Student: The target is a putative quinol monooxygenase from Nocardia yamanashiensis.

Target sequence: MRATFKQTIGAAAGREIHPRRLDFGEPCAAVAAEHRGGICWEERWFMPIQHIVTIQVAPGRAGDFAAAFEALKAVVEREDGCEQYDLLQNMVSPDTLVILERWAGQDLLDKHMRAEGAEHQSLIDALIALWAPGTTPSVLRFDS

Starting minibinder: SIFFAAFKKADSPEFREFLEEALKEARKALRKALKGGKRREALEAFLDLLEEFYPEIREKFPSFSEKDPETLEVFAIEALSFVWSEVEEEEED

The two are predicted to dock like this:
């Protein structure tokens, strides 16, 4: 049986910290002295962020995905902080698609992610409907 | 990116429910800690919580942890930032 998230947070208040580090980029100065590998989200707020998203689409549906993507791109490119929002296709494996995204800062990417669940939701759902069944996207993140 | 919203909807209702519950509790805990003026402690507790979720995620959703551990790590980073930004915006109200 797993502990609830709330119970785990309460227990962690006095818990030993594991040496494992999540890659959140450059640490803030106050965090770096703790030997945890440190993370400072305030320092990363103004750094550009790139996502490289690889998606398997249902066999033969890449053209439909591209058409649906163009509708989404038309609204996303107008968002503050969107520096790149492109769809690429693997020529050797044509049902493998890649989305290249670049955002001016974390706060602008977070705002975009809220829009994905709100005003862009139907456009996002149209893309999800075209994924190969039983797959999930893969993603790489780079902080420049 | 489409990654975060799509991840929650496309693959696993069990994972989606797990994630939504986890994020809801994370928001509550983070909001409480930040109002207490303990920003550093709140971040450390949140990261510790994610480290405890890793074994459960690996066990219940092996397609993410076995085939693409880097994607799961990016997901955790983006979820953390999203929760953090939500709580900070609430403090302005």

Tutor: Every structure and binding outcome here is predicted by computation, not measured.

Student: Does E25->P + E51->Y + T71->I push the binder's predicted affinity up or down?

Tutor: Down. The binder's T71, in helix 5, rests against the target's S138 and V139 and hydrogen-bonds to the V139 backbone. Isoleucine cannot make that bond, and proline may disrupt helix 2, but the variant has no reliable placement, so the cause is uncertain. The starting design remains the template for further mutations.

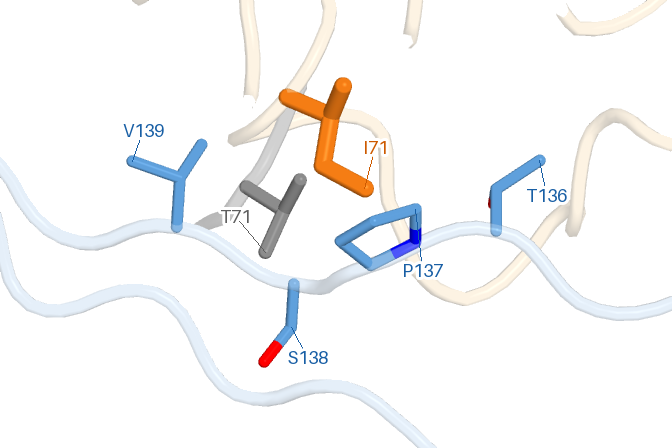
T71->I beside target S138 and V139, with the old side chain gray, the new one orange and target residues blue. These views use one predicted model apiece and draw its polar contacts as dashes; the text counts only contacts that most of the models share.

Student: Indicate whether L80->D raises, lowers or preserves predicted binding.

Tutor: Lowers it, leaving no convincing complex. The binder's L80 has no stable contact with the target, but a charge replacing leucine may unsettle helix 5, which supplies much of the interface.

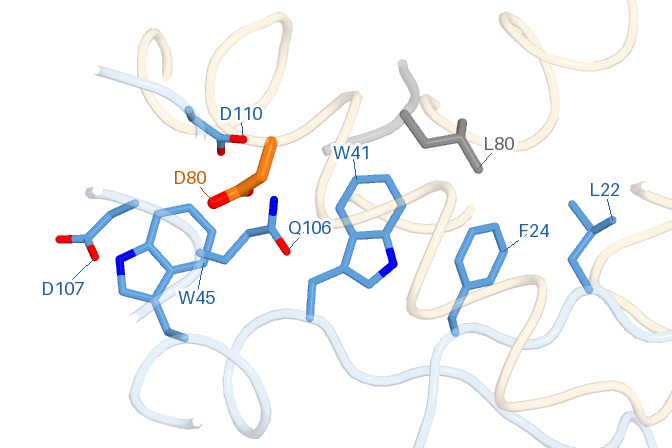
L80->D overlaid on the earlier pose, near target F24, W41 and W45.

Student: If F18->E were built, would it be expected to outbind the template?

Tutor: Probably not; it would fall short, with no dependable docking. The binder's F18, in helix 2, makes no lasting target contact, so its ring may instead support the fold.

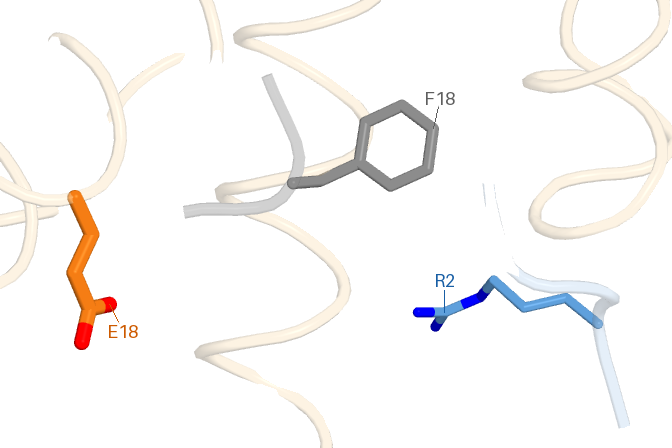
F18->E overlaid on the earlier pose, near target R2.

Student: Which way does F7->P + L49->M + E52->P move the computed affinity?

Tutor: Down. Of these positions only L49 has a steady partner, the target's F5, and the variant cannot be placed with confidence. Prolines in helices 1 and 3 plausibly break backbone hydrogen bonds, though no mutation is isolated.

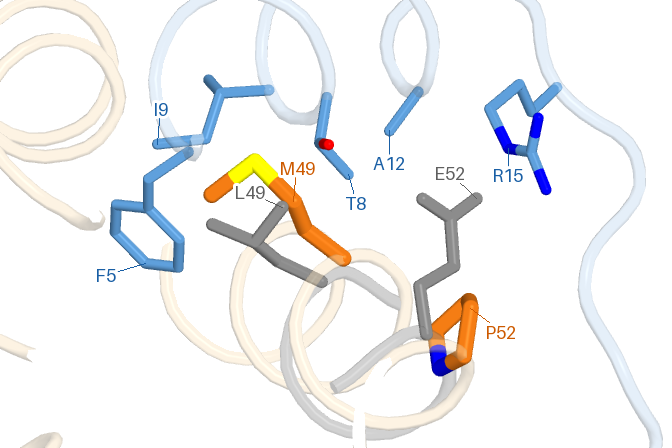
L49->M + E52->P overlaid on the earlier pose, near target F5, T8 and I9.

Student: Does A6->M + E73->S raise, lower or preserve modelled binding?

Tutor: Preserves it, and the template stays. Binder position 6 trades the target's I128 and W131 for P137, while position 73 gives up only glancing contacts. The binder's K9 gains target W131 but loses its salt bridge to D125, so gains and losses may cancel.

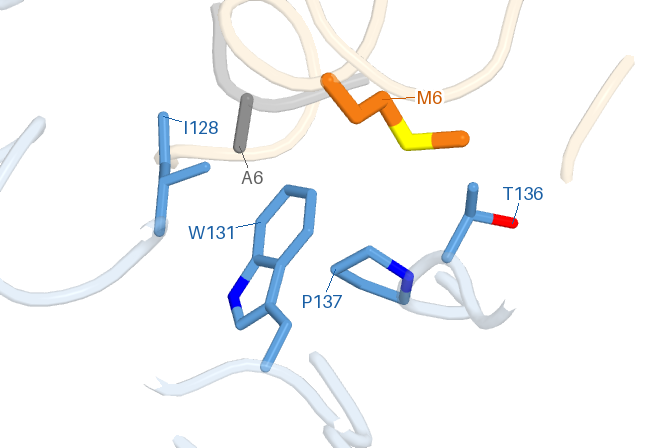
A6->M with target I128, W131 and P137.

Student: Would A22->S + A29->G + D68->F beat the template in predicted binding?

Tutor: Probably not; it would trail, and no trustworthy pose emerges. The binder's A22 lies against the target's F5, which may suit polar serine less, and glycine could loosen helix 2. Their effects cannot be separated from the loop mutation at 68.

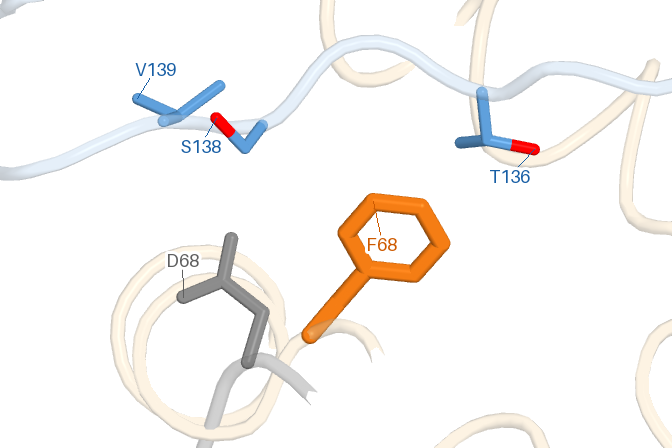
D68->F near target T136, S138 and V139.

Student: In your view, does R40->E send predicted affinity up or down?

Tutor: Up, and this variant becomes the template. The charge in helix 3 reverses and the binder shifts, but neither arginine nor glutamate holds a steady target contact here, so the contacts don't explain the gain.

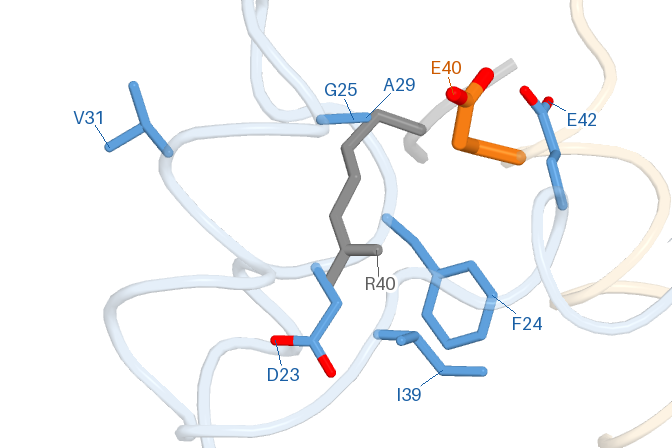
R40->E near target D23, F24 and E42.

Student: Tell me whether A5->W + P55->D + E59->R raises, lowers or preserves computed binding.

Tutor: Raises it greatly, and all three are carried forward. In helix 1, the binder's A5 only grazes the target's E116 and I124. Tryptophan lies against both, reaches G117 and hydrogen-bonds to E116. Elsewhere, binder S1 gains a hydrogen bond to target E101, and binder L43 and F46 meet target E42 and W41, respectively.

The large ring probably fills space that alanine leaves empty. Positions 55 and 59 have no steady partners, but removing proline from helix 3 could also help.

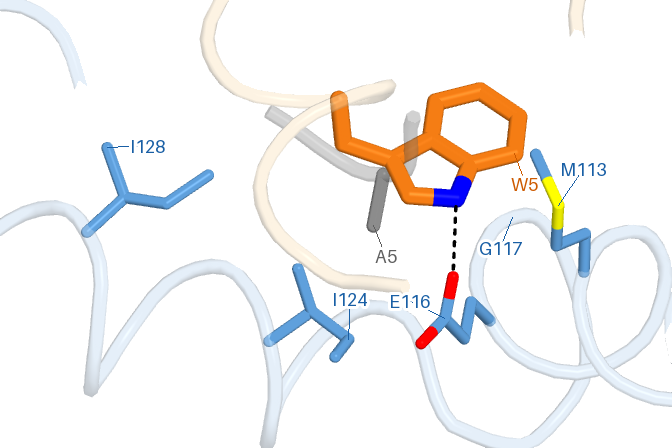
A5->W with target E116, G117 and I124.

Student: Does E25->K + D48->N + E70->R push modelled affinity up or down?

Tutor: Neither direction, it seems, so the template stands. Binder position 70 leans on the target's L140 with either charge, suggesting that the side chain's carbon stretch makes the contact. Positions 25 and 48 stay unengaged.

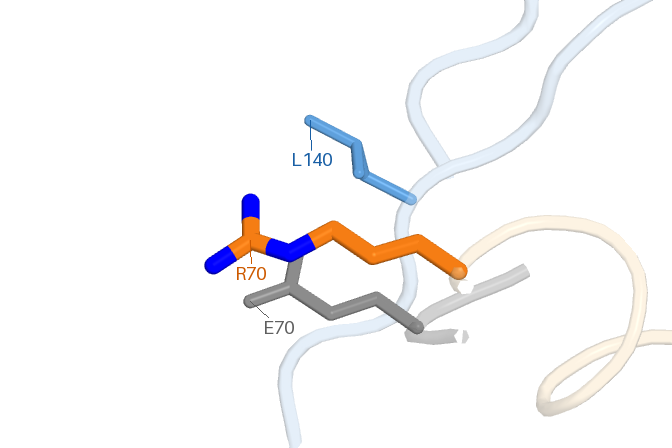
E70->R beside target L140.

Student: Is F82->Y predicted to raise, lower or preserve binding?

Tutor: Preserve it, with no change of template. Either ring sits against the target's M113 and R114, and the added hydroxyl finds no new partner.

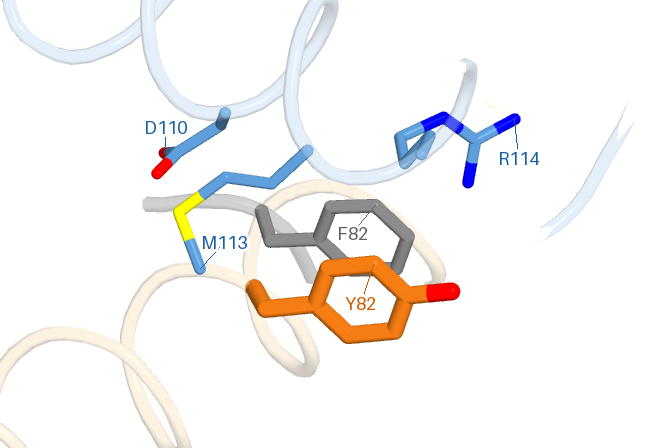
F82->Y with target D110, M113 and R114.

Student: Assuming E25->Q were made, would you expect it to bind better than the template?

Tutor: Probably not; they'd be even, so it is not kept. Neither side chain engages the target steadily from this helix 2 position, which may be why removing the charge matters little.

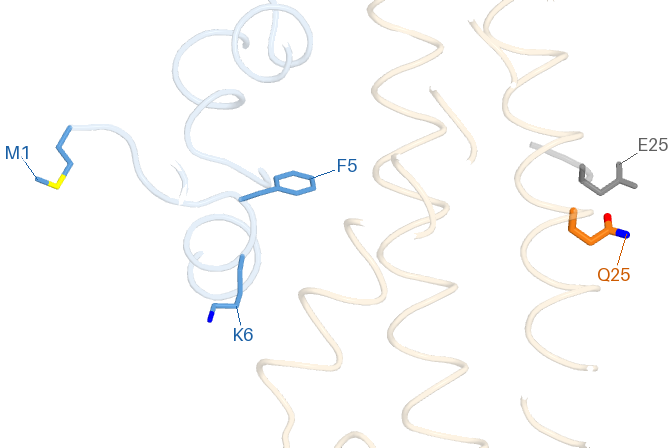
E25->Q near target M1, F5 and K6.

Student: Does predicted affinity go up or down with F46->V + E78->Y + S81->H?

Tutor: Far down. Valine loses the contact that binder F46 makes with the target's W41. Tyrosine at 78 hydrogen-bonds to the target's H51 and R141, but gives up glutamate's salt bridge to R141 and hydrogen bond to Q106. Histidine at 81 loses target W45 and its own bond to Q106, and binder S1 lets go of target E101. Any of these losses could contribute.

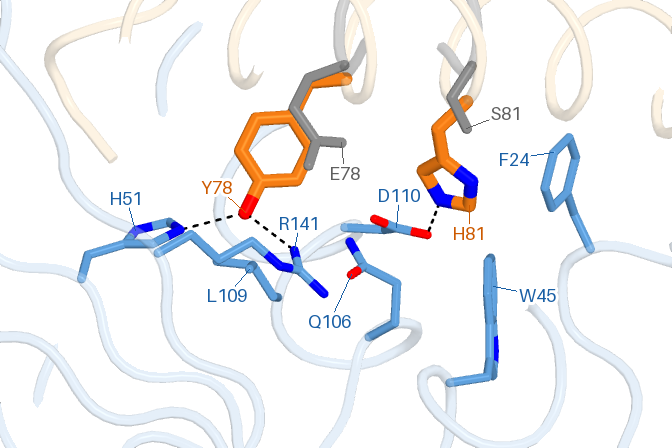
E78->Y + S81->H near target H51, Q106 and R141, with the old binder overlaid on the new pose.

Student: Indicate whether L43->G + E52->F + D68->E raises, lowers or preserves expected binding.

Tutor: Lowers it. The binder's L43 nestles against the target's W41 and E42, whereas glycine only brushes W41 and may weaken helix 3. That is a plausible cause, though the other mutations, which gain no contacts, may share the blame.

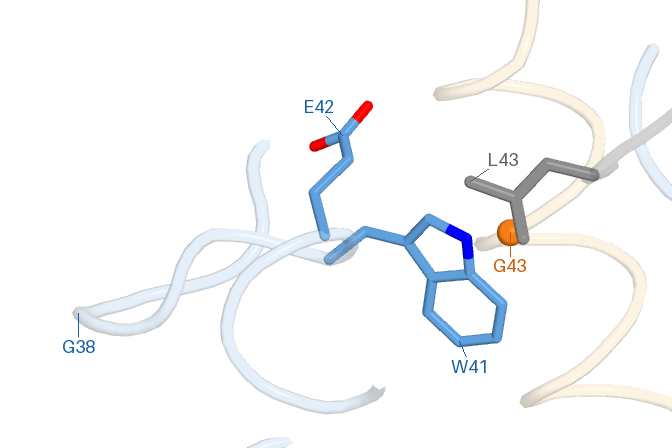
L43->G with target G38, W41 and E42.

Student: Would a D55->E variant surpass the template in computed affinity?

Tutor: Probably not; they'd be level, and the template is unchanged. The charge is the same, and neither residue has a regular partner on the target.

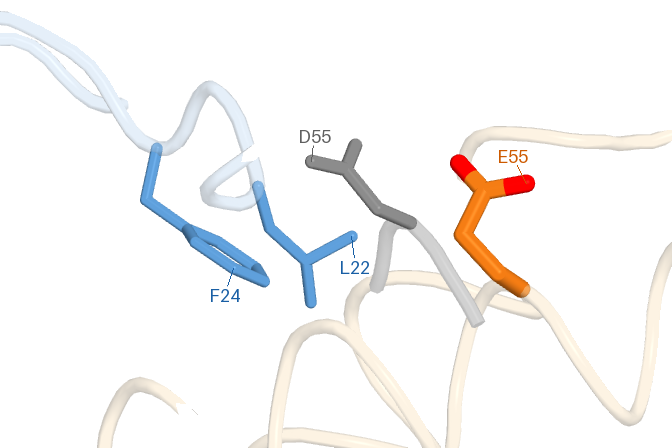
D55->E near target L22 and F24.

Student: Which way does F7->G + A22->Y + L47->I take predicted affinity?

Tutor: Down. Glycine removes binder F7's contact with the target's P137. Isoleucine at 47 leaves the target's W41 and merely skims F24, while tyrosine at 22 finds no partner. Lost hydrophobic contact in helices 1 and 3 is a reasonable explanation.

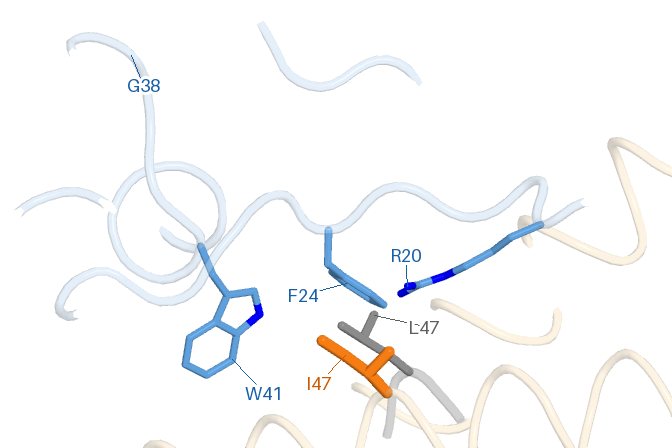
L47->I with target F24, G38 and W41.

Student: Does S81->H alone raise, lower or preserve modelled binding?

Tutor: Raises it, giving a new template. Serine's hydrogen bonds to the target's Q106 and D110 disappear, while histidine keeps contact with W45 and Q106, perhaps covering them better with its ring. The earlier drop involving this mutation therefore probably comes from F46->V, E78->Y or the combination.

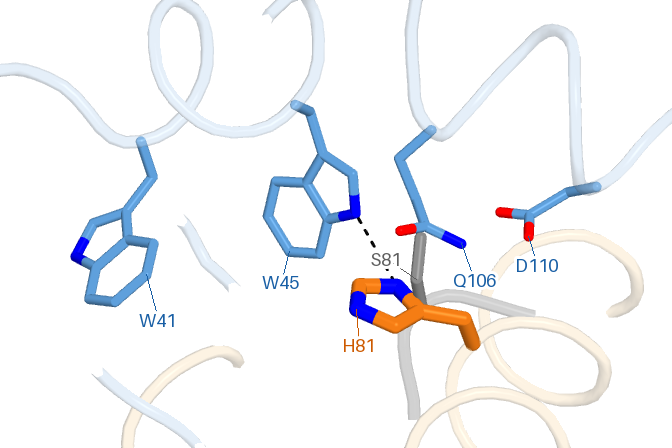
S81->H with target W45, Q106 and D110.

Student: If S1->E were built, would it be predicted to outbind the template?

Tutor: Probably not; it would fall far short. The binder's S1 hydrogen-bonds to the target's E101 and, through backbone, to E116. Glutamate bonds to target H51 instead and puts a negative charge beside both acids. Repulsion and the lost bonds likely outweigh the new one.

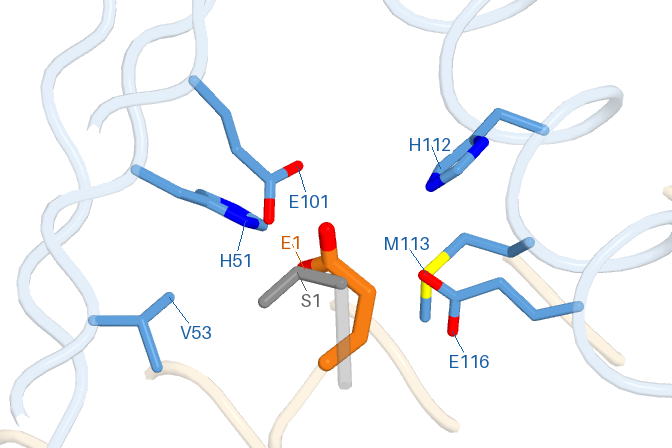
S1->E with target H51, E101 and E116.

Student: Does E17->R + V74->I + F82->Y push computed affinity up or down?

Tutor: Down. Isoleucine at 74 keeps the target's V139 and R141 and adds L140, yet binder S1 loses its bond to target E101. Position 17 stays unengaged, and position 82 keeps its partners. Since F82->Y alone is neutral on an earlier template, suspicion falls on extra bulk at 74 or the charge reversal at 17.

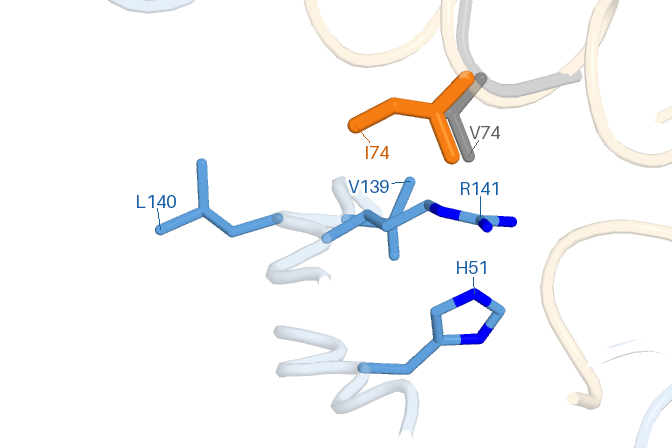
V74->I with target V139, L140 and R141.

Student: Say whether I77->E + F82->Y raises, lowers or preserves predicted binding.

Tutor: Raises it, and both mutations are kept. The binder's I77 hardly reaches the target's R141, whereas glutamate forms salt bridges with R44 and R141 and rests against W41. Tyrosine at 82 retains target M113 and R114. Charge pairing is the likelier source of the gain, although I77->E is never examined alone.

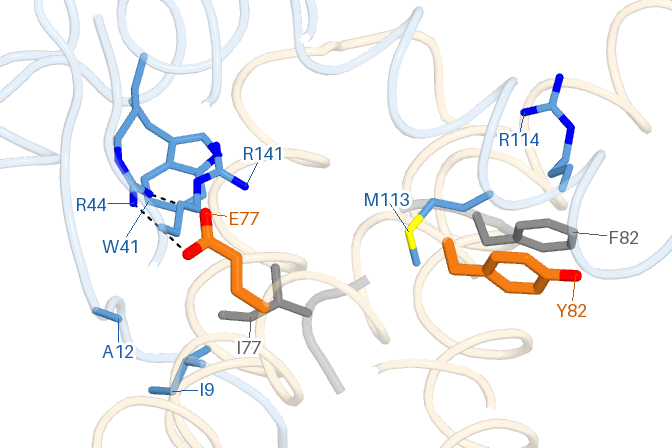
I77->E + F82->Y with target W41, R44, M113, R114 and R141.

Student: Which design comes out best overall?

Tutor: That last variant, predicted to bind far better than the start, with a confidently modelled interface. It carries A5->W + R40->E + P55->D + E59->R + I77->E + S81->H + F82->Y.

Final sequence: SIFFWAFKKADSPEFREFLEEALKEARKALRKALKGGKREEALEAFLDLLEEFYDEIRRKFPSFSEKDPETLEVFAEEALHYVWSEVEEEEED

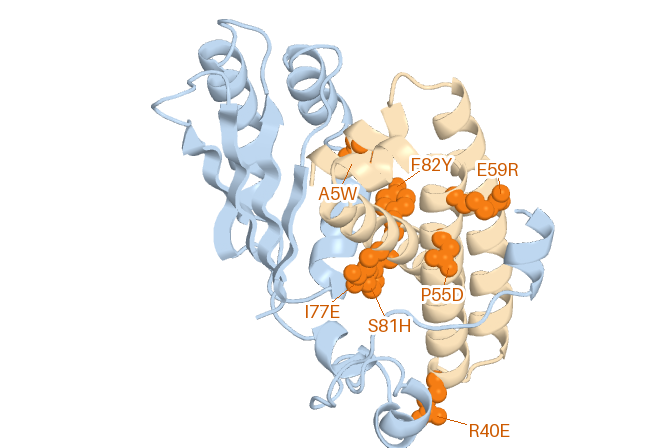
The final complex, with the target pale blue, the binder pale orange and side chains that differ from the start as orange spheres.

Student: What does this target want from a binder?

Tutor: At the binder's N-terminus, the predictions favor a small polar residue at 1, facing the target's E101 and E116. They also appear to favor tryptophan at 5, against target E116, G117 and I124. In helix 3, they favor keeping hydrophobic L43, F46 and L47 around the target's W41, though that evidence comes from combined mutations.

Along helix 5, the favored design has glutamates at 77 and 78, both paired with the target's R141 and the former also with R44. It has histidine at 81 against target W45 and Q106, and either phenylalanine or tyrosine serves at 82, against target M113 and R114. It retains threonine at 71 and valine at 74 beside target V139.

The predictions argue against acidic residues at binder positions 1, 18 and 80, and, less directly, against putting proline or glycine into the helices. Even hydrophobic residues with no steady target contact deserve care, since they may hold the binder in shape.